Scientist: What is the target, and where does the nanobody sit on it?

Colleague: It is a ferrous iron transporter FeoA-like domain-containing protein from Eubacteriales, possibly just one domain of it. The site combines nonpolar strand residues with charged side chains, some in a loop. Every structure and outcome here is a computed prediction, untested by experiment.

Scientist: The target sequence is MNLLNGVIGNEYIVLNINVDENIGRRLQALGLTNGTRVKILNNKKSGSIIFKVRGTRLAIGKKIAEGILVSEEE

The starting nanobody is EVQLVESGGGLVQAGGSLGLSCSASGLTSSIRISGWYRQAPGKQREFVARILNNGNTKYADTVKGRFTISRDNAKNTVYLQMNSLKPEDTAVYYCSSITIYGNRYWGQGTLVTVSS

Modelled complex:
């Protein structure tokens, strides 16, 4: 599954980040790396996906979220 | 493609300990998540423990404090140390992995029987 389909309040593990190279580097610098846990804070279809990683809140667009492959924790 | 083989199952008395191993082969560098599940007769398969490549772990509440998952990256092997075993821990234990592509793989299972 990808981050766009994340459920509010659930945690996920980042499996792979397939986004534009420059965007990917910026996300990694903010703590979004492979194997990292993320928690979905807000996920409305018509807006940004807001999630927490390593204590930091991030907001990303739908296109970027589609490129982030995740798994449920179990 | 990833292939998983469990070992270490057997018969053990309540209160005893048992160590399980899961050997991975094939495209093992693609594995992101490794874990253990179990299925008792007539019950649904349930989560036991998982470990991430960065070492982070998670346990089911029913085994927390008694079971320990660990990983030897050099041997591509994941372990489950089971202590203070109870008859309720009797099940077929399955190793599982999830790759960077989102594919889940399963071992064939190893039977653990805990007698009172």
């Amino acid at each position: 599954m990808n981050l766009l389909n994340g459920v509010i309040g659930n945690e996920y593990i980042v499996l792979n980040i397939n986004v534009d190279e420059n965007i990917g580097r910026r996300l990694q610098a903010l703590g979004l790396t492979n194997g990292t846990r993320v928690k979905i804070l807000n996920n409305k279809k018509s807006g940004s996906i807001i999630f927490k990683v390593r204590g930091t809140r991030l907001a990303i667009g739908k296109k970027i979220a589609e490129g982030i492959l995740v798994s449920e924790e179990e | 493609e990833v292939q998983l083989v469990e070992s270490g199952g057997g018969l053990v008395q309540a209160g005893g300990s048992l160590g399980l191993s899961c050997s991975a082969s094939g495209l093992t560098s693609s594995i992101r998540i490794s874990g253990w599940y179990r299925q008792a007769p007539g019950k649904q398969r349930e989560f036991v423990a998982r470990i991430l490549n960065n070492g982070n772990t998670k346990y089911a509440d029913t085994v927390k404090g008694r079971f320990t998952i660990s990983r030897d990256n050099a041997k591509n092997t994941v372990y489950l140390q089971m202590n203070s075993l109870k008859p309720e821990d009797t099940a077929v234990y399955y190793c599982s992995s999830i790759t960077i592509y989102g594919n889940r793989y399963w071992g064939q299972g190893t039977l653990v029987t805990v007698s009172s």

Numbering runs sequentially along each chain, without an antibody scheme. What touches what?

Colleague: The binder's CDR1 and CDR3 loops rest against target Leu15, while CDR1 and CDR2 meet target Ile13. CDR2 also forms salt bridges with target Glu73 and Glu74, and framework Phe47 lies against that last glutamate.

Scientist: Take proline in place of both Arg50 and Arg104. In CDR2, Arg50 bonds to target Glu73's side chain and backbone, though it sits near the like charge of target Arg37. In CDR3, Arg104 grazes target Glu74.

Colleague: The variant ranks lower than the start and has no reliable pose. Proline cannot form a salt bridge and may distort the backbone at either position.

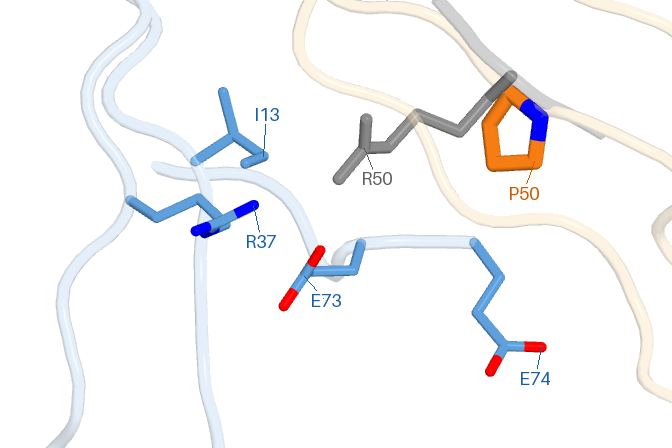
Proline in place of Arg50, overlaid on the earlier pose near target Ile13, Arg37, Glu73 and Glu74, with old side chains gray, new ones orange and target residues blue. These views use one predicted model apiece and draw its polar contacts as dashes; the discussion ignores those that don't recur across predictions.

Scientist: What about aspartate in place of Asn56, a CDR2 residue with no steady contact, and glutamine in place of Ile100, which brushes target Leu15, Asn16 and Leu69 from CDR3?

Colleague: The modelled interaction gets stronger, so this becomes the incumbent, our best so far. Asp56 forms a salt bridge with target Arg37, while Gln100 keeps the same light contacts. The charge pairing is the likelier cause, though neither swap is isolated.

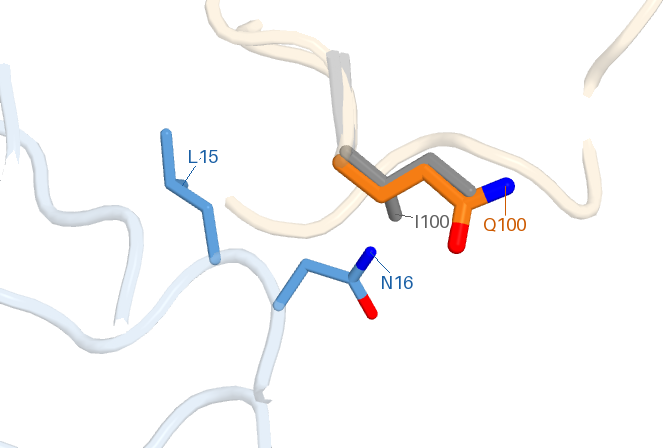
Glutamine in place of Ile100, beside target Leu15 and Asn16.

Scientist: Next come glutamine in place of Arg32 in CDR1 and aspartate in place of Ile98 in CDR3. Both old residues lean on target Leu15; Arg32 also hydrogen-bonds to its backbone and touches target Asn34.

Colleague: This is expected to be a much weaker binder, and its placement is uncertain. A carboxylate against leucine is probably costly, and glutamine lacks arginine's reach.

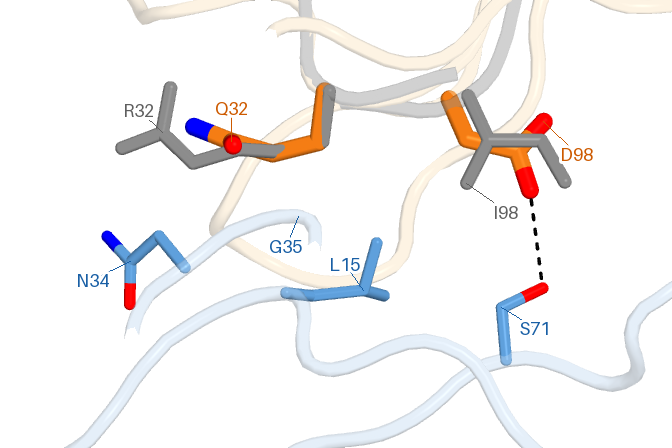
Glutamine in place of Arg32 and aspartate in place of Ile98, near target Leu15, Asn34, Gly35 and Ser71.

Scientist: Within CDR2, consider valine in place of Leu52, which contacts target Ile13, and isoleucine in place of Thr57, which has no steady partner.

Colleague: That is far superior by the score, and the new incumbent carries both swaps alongside Asp56 and Gln100. Val52 meets target Ile13 and Gly35. Binder Arg50 now reaches that isoleucine too, and binder Asn54 settles against the glycine, hydrogen-bonding to its backbone. The smaller valine may let the loop sit closer. Ile57 makes no steady contact but could help indirectly.

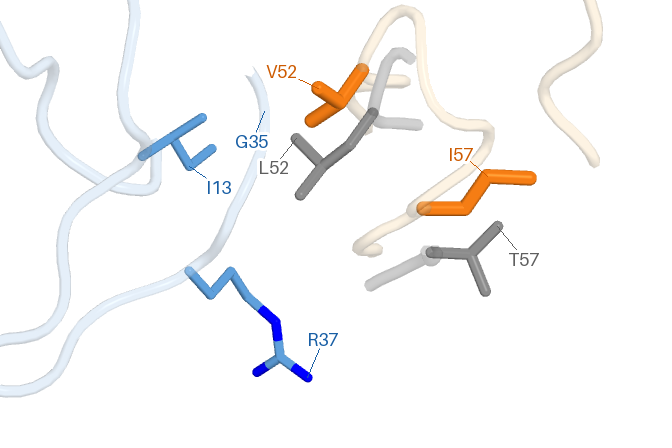
Valine in place of Leu52 and isoleucine in place of Thr57, near target Ile13, Gly35 and Arg37.

Scientist: Suppose we put arginine in place of Lys58, the CDR2 residue salt-bridged to target Glu74, and aspartate in place of Tyr101, which skims target Leu69 from CDR3.

Colleague: It ranks far below the incumbent, with no dependable pose. Arginine preserves the charge, so its different shape or the new acid near a leucine could be responsible.

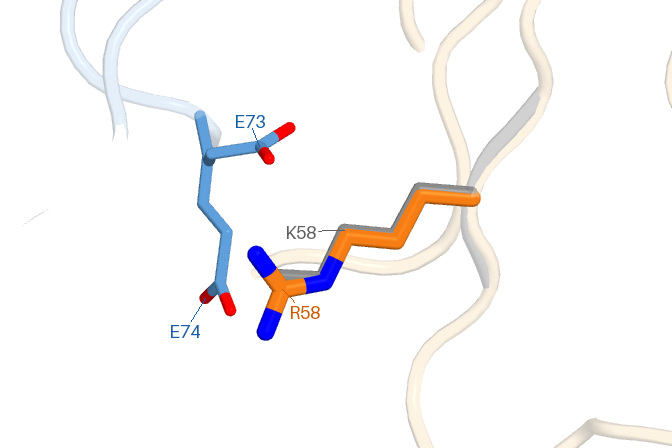
Arginine in place of Lys58, overlaid on the earlier pose beside target Glu73 and Glu74.

Scientist: And leucine in place of Ile98, against target Leu15, with tyrosine in place of Gly102, a CDR3 residue just touching target Leu15 and Leu69?

Colleague: The pair is computed to be strongly unfavorable, and no clear arrangement emerges. Leucine branches differently from isoleucine, while tyrosine may crowd the loop or forbid a bend that glycine allows.

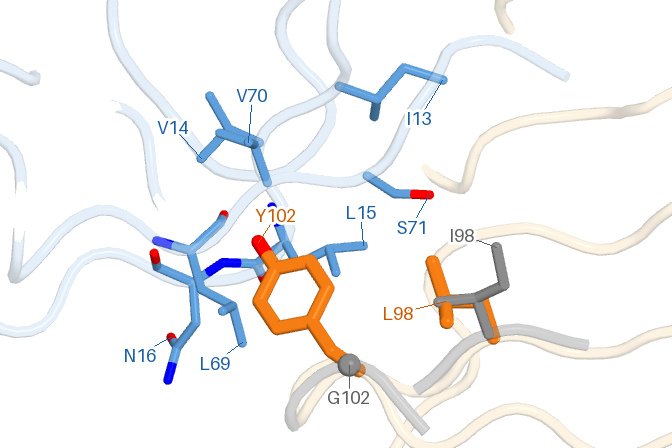
Tyrosine in place of Gly102 and leucine in place of Ile98, overlaid on the earlier pose near target Leu15, Leu69 and Ser71.

Scientist: How about tryptophan in place of Arg50, which now spans target Ile13 and Glu73, and alanine in place of the lightly touching Gly102?

Colleague: The modelled interaction gets much weaker, leaving the pose unresolved. Tryptophan cannot balance the glutamate's charge, although even alanine might disturb CDR3.

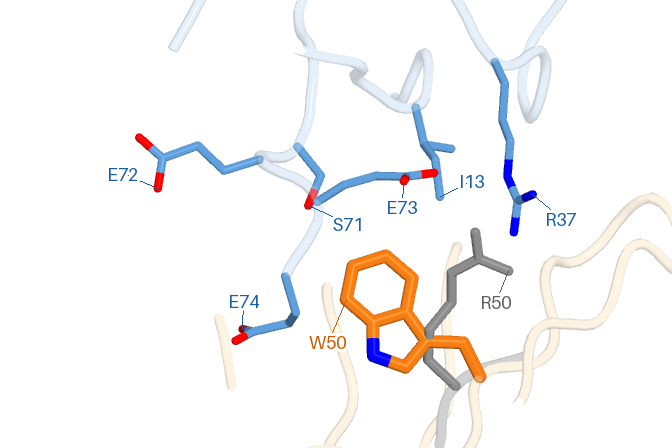
Tryptophan in place of Arg50, near target Ile13, Arg37 and Glu73.

Scientist: Ile33 in CDR1 lies against target Ile13 and Leu15. What happens with tryptophan in place of Ile33 and asparagine in place of Arg50, target Glu73's partner?

Colleague: The result is far inferior by the score, without a trustworthy pose. The large ring may not fit the nonpolar patch, and asparagine is short and neutral.

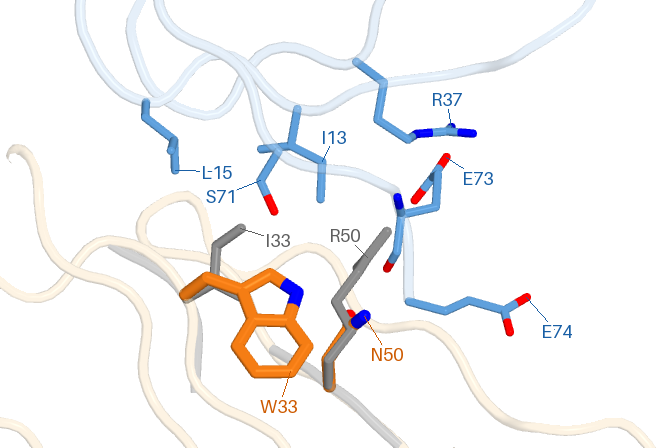
Asparagine in place of Arg50 and tryptophan in place of Ile33, overlaid on the earlier pose near target Ile13, Leu15 and Glu73.

Scientist: Now take histidine in place of Arg50 and leucine in place of Ile98, changing the partners of target Glu73 and Leu15.

Colleague: We would expect a far weaker binder, and it cannot be placed with confidence. Histidine is mostly uncharged. Leu98 again accompanies a large drop, which makes it suspect without establishing blame.

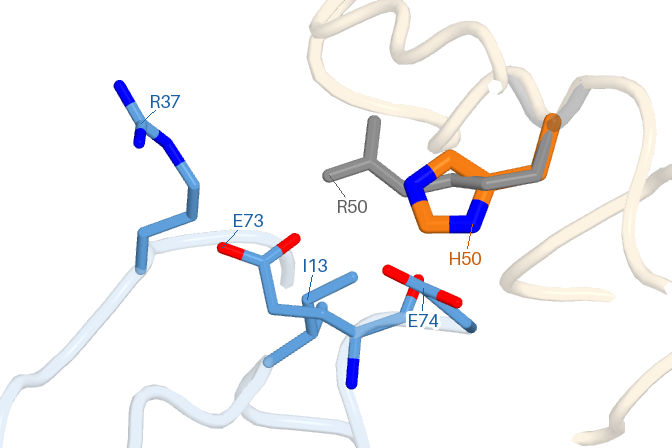
Histidine in place of Arg50, overlaid on the earlier pose near target Ile13, Arg37, Glu73 and Glu74.

Scientist: What of tyrosine in place of Asp56, which pairs with target Arg37, and threonine in place of Ile98, on target Leu15?

Colleague: This ranks lower. Thr98 still meets the leucine, but Tyr56 finds no steady partner. Binder Arg50 loses target Ile13 and its backbone bond to target Glu73. Around target Glu74, binder Lys58 trades close packing for a backbone hydrogen bond, and the binder's framework Tyr37 gains a hydrogen bond. Losing the Asp56 salt bridge may let the interface shift.

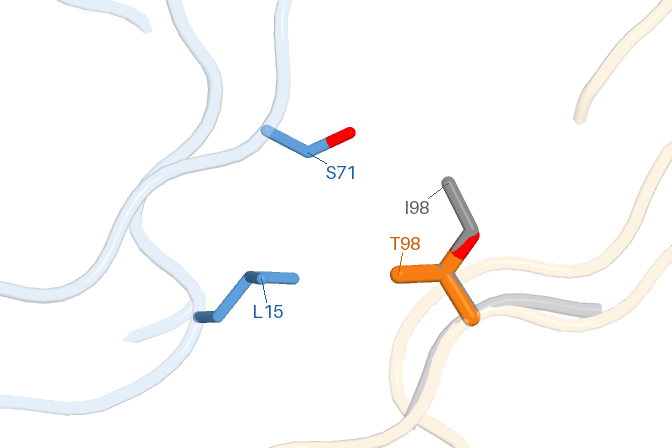
Threonine in place of Ile98, beside target Leu15 and Ser71.

Scientist: Consider lysine in place of Arg32, which bonds to target Leu15's backbone, and glycine in place of Thr99, a CDR3 residue grazing that leucine.

Colleague: The modelled interaction weakens. Lys32 still rests on the leucine but loses the hydrogen bond, and Gly99 keeps a faint contact. Positive charge alone seems insufficient, though glycine could also loosen the loop.

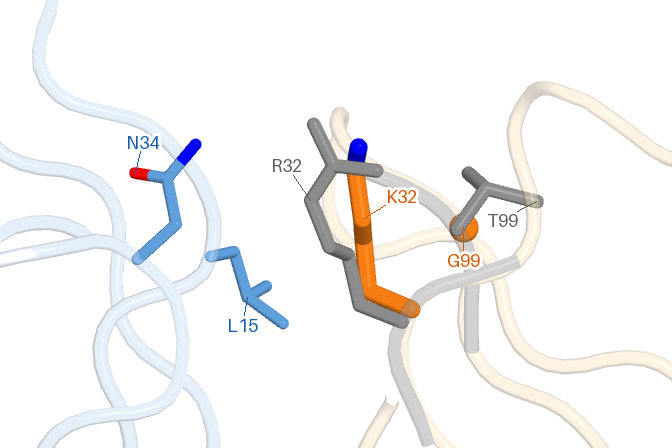
Lysine in place of Arg32 and glycine in place of Thr99, near target Leu15 and Asn34.

Scientist: And tyrosine in place of Ile33, on target Ile13 and Leu15, plus leucine in place of Arg104, at the fringe of target Glu74?

Colleague: That is computed to be very unfavorable, with no settled pose. As with tryptophan, an aromatic ring at 33 may be too bulky, but the lost charge at 104 could also matter.

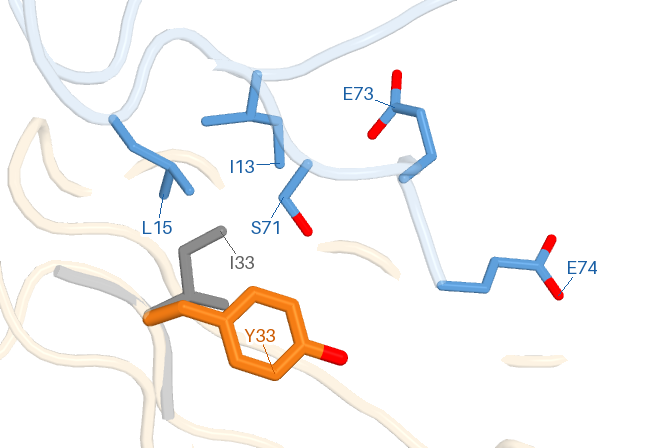
Tyrosine in place of Ile33, overlaid on the earlier pose near target Ile13 and Leu15.

Scientist: What if serine goes in place of both Arg32, with its backbone bond to target Leu15, and Gly102, which brushes target Leu15 and Leu69?

Colleague: It is inferior by the score. Ser32 loses the bond and hardly reaches the leucine, while Ser102 skims target Met1 and Leu15. Serine is probably too short to do arginine's job.

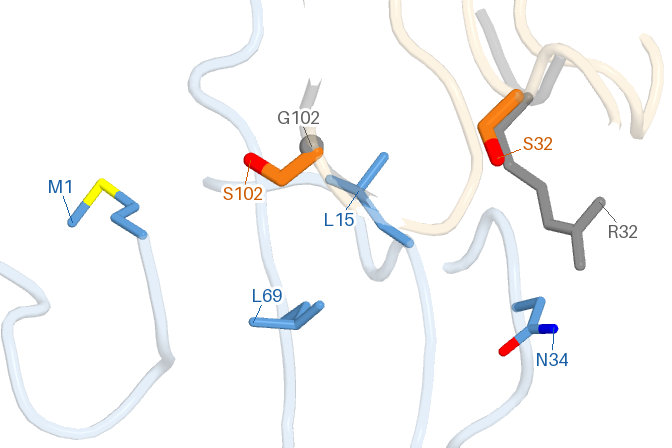
Serine in place of Arg32 and Gly102, near target Met1, Leu15, Asn34 and Leu69.

Scientist: Next is isoleucine in place of Val52, which touches target Ile13 and Gly35, with phenylalanine in place of Ile98, over target Leu15.

Colleague: The variant ranks much lower. Ile52 keeps valine's partners, and Phe98 touches target Ser71 as well as Leu15, but binder Asn54 no longer nestles against target Gly35. The added bulk may hold the surfaces apart, though the contacts hardly explain so large a drop.

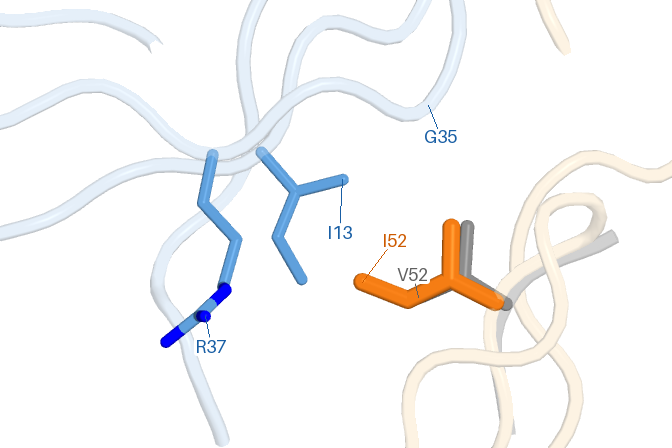
Isoleucine in place of Val52, near target Ile13, Gly35 and Arg37.

Scientist: And isoleucine in place of Val52, on target Ile13 and Gly35, combined with histidine in place of Arg50, on target Ile13 and Glu73?

Colleague: A weaker binder is expected. Ile52 holds the same contacts, and His50 hydrogen-bonds to target Arg37. However, position 50 lets go of target Ile13 and Glu73, and binder Lys58 loses target Glu74. The new bond apparently cannot replace those salt bridges.

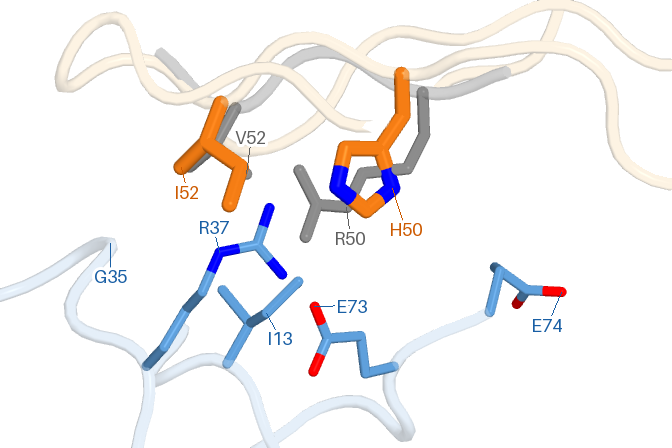
Histidine in place of Arg50 and isoleucine in place of Val52, near target Ile13, Gly35, Arg37, Glu73 and Glu74.

Scientist: In CDR3, how do tyrosine in place of Thr99 and isoleucine in place of Tyr101 fare? The originals only graze target Leu15 and Leu69, respectively.

Colleague: They are far inferior by the score, and the pose is uncertain. Such light contacts do not explain this; perhaps these residues shape the loop.

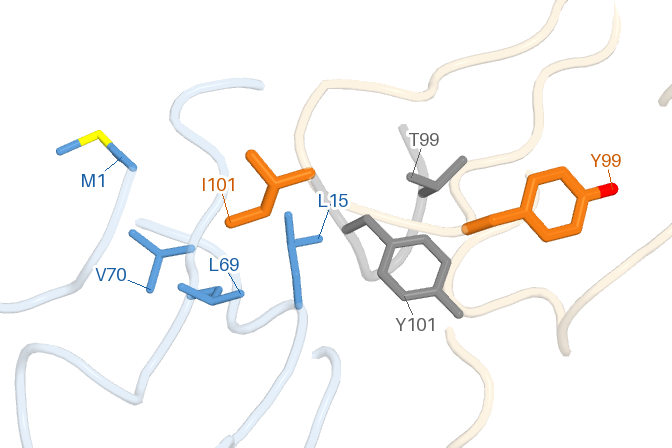
Isoleucine in place of Tyr101 and tyrosine in place of Thr99, near target Met1, Leu15, Leu69 and Val70.

Scientist: What about glycine in place of Arg50 and alanine in place of Ile98, the residues facing target Glu73 and Leu15?

Colleague: The modelled interaction becomes far weaker, with no convincing placement. Trimming both side chains presumably removes a salt bridge and leaves a nonpolar gap.

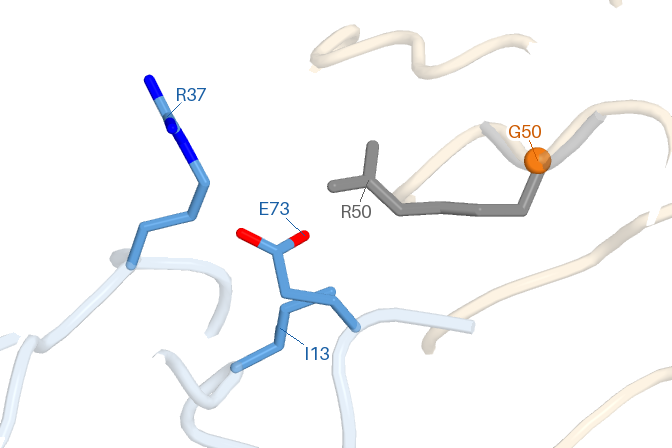
Glycine in place of Arg50, overlaid on the earlier pose near target Ile13, Arg37 and Glu73.

Scientist: And tyrosine in place of Arg50 with serine in place of Val52? Both originals touch target Ile13, with the arginine also holding target Glu73 and the valine target Gly35.

Colleague: That ranks far lower and lacks a reliable pose. Tyrosine offers no positive charge, and serine probably covers the target's isoleucine poorly.

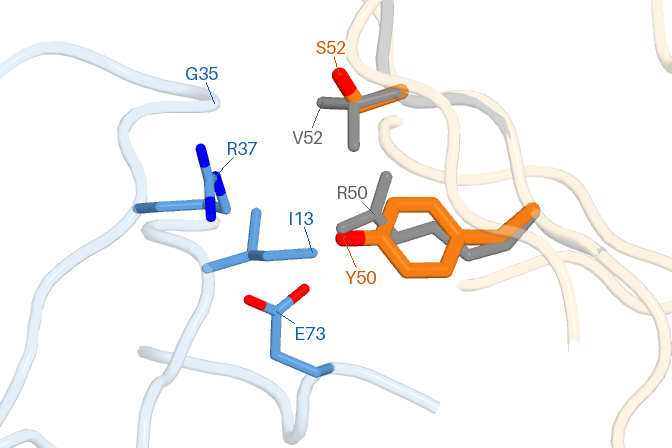
Tyrosine in place of Arg50 and serine in place of Val52, overlaid on the earlier pose near target Ile13, Gly35, Arg37 and Glu73.

Scientist: Which design is best overall?

Colleague: The incumbent with Val52, Asp56, Ile57 and Gln100. It ranks far above the start, and its predicted interface is moderately confident.

Its sequence is EVQLVESGGGLVQAGGSLGLSCSASGLTSSIRISGWYRQAPGKQREFVARIVNNGDIKYADTVKGRFTISRDNAKNTVYLQMNSLKPEDTAVYYCSSITQYGNRYWGQGTLVTVSS

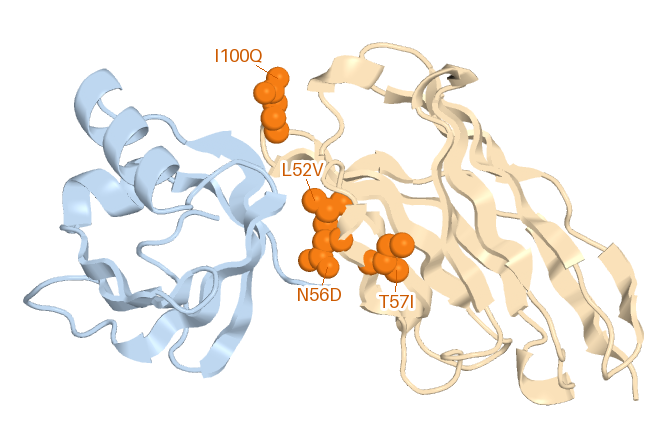
The whole final complex, with the target pale blue, the binder pale orange and side chains that differ from the start as orange spheres.

Scientist: So what does this target want from a binder?

Colleague: The predictions favor compact, branched nonpolar side chains over target Ile13 and Leu15, supplied by Ile33, Val52 and Ile98. They favor backbone hydrogen bonds from Arg32 to target Leu15 and from Asn54 to target Gly35. They also favor complementary charges: Arg50 for target Glu73, Asp56 for target Arg37, and Lys58 for target Glu74, which framework Tyr37 and Phe47 also touch.

Because swaps come in pairs, each preference is an inference. Still, the predictions argue against replacing Arg32, Arg50 or Ile98, putting aromatic rings at 33, enlarging Val52 or making it polar, and assuming that lightly touching CDR3 residues are free to change.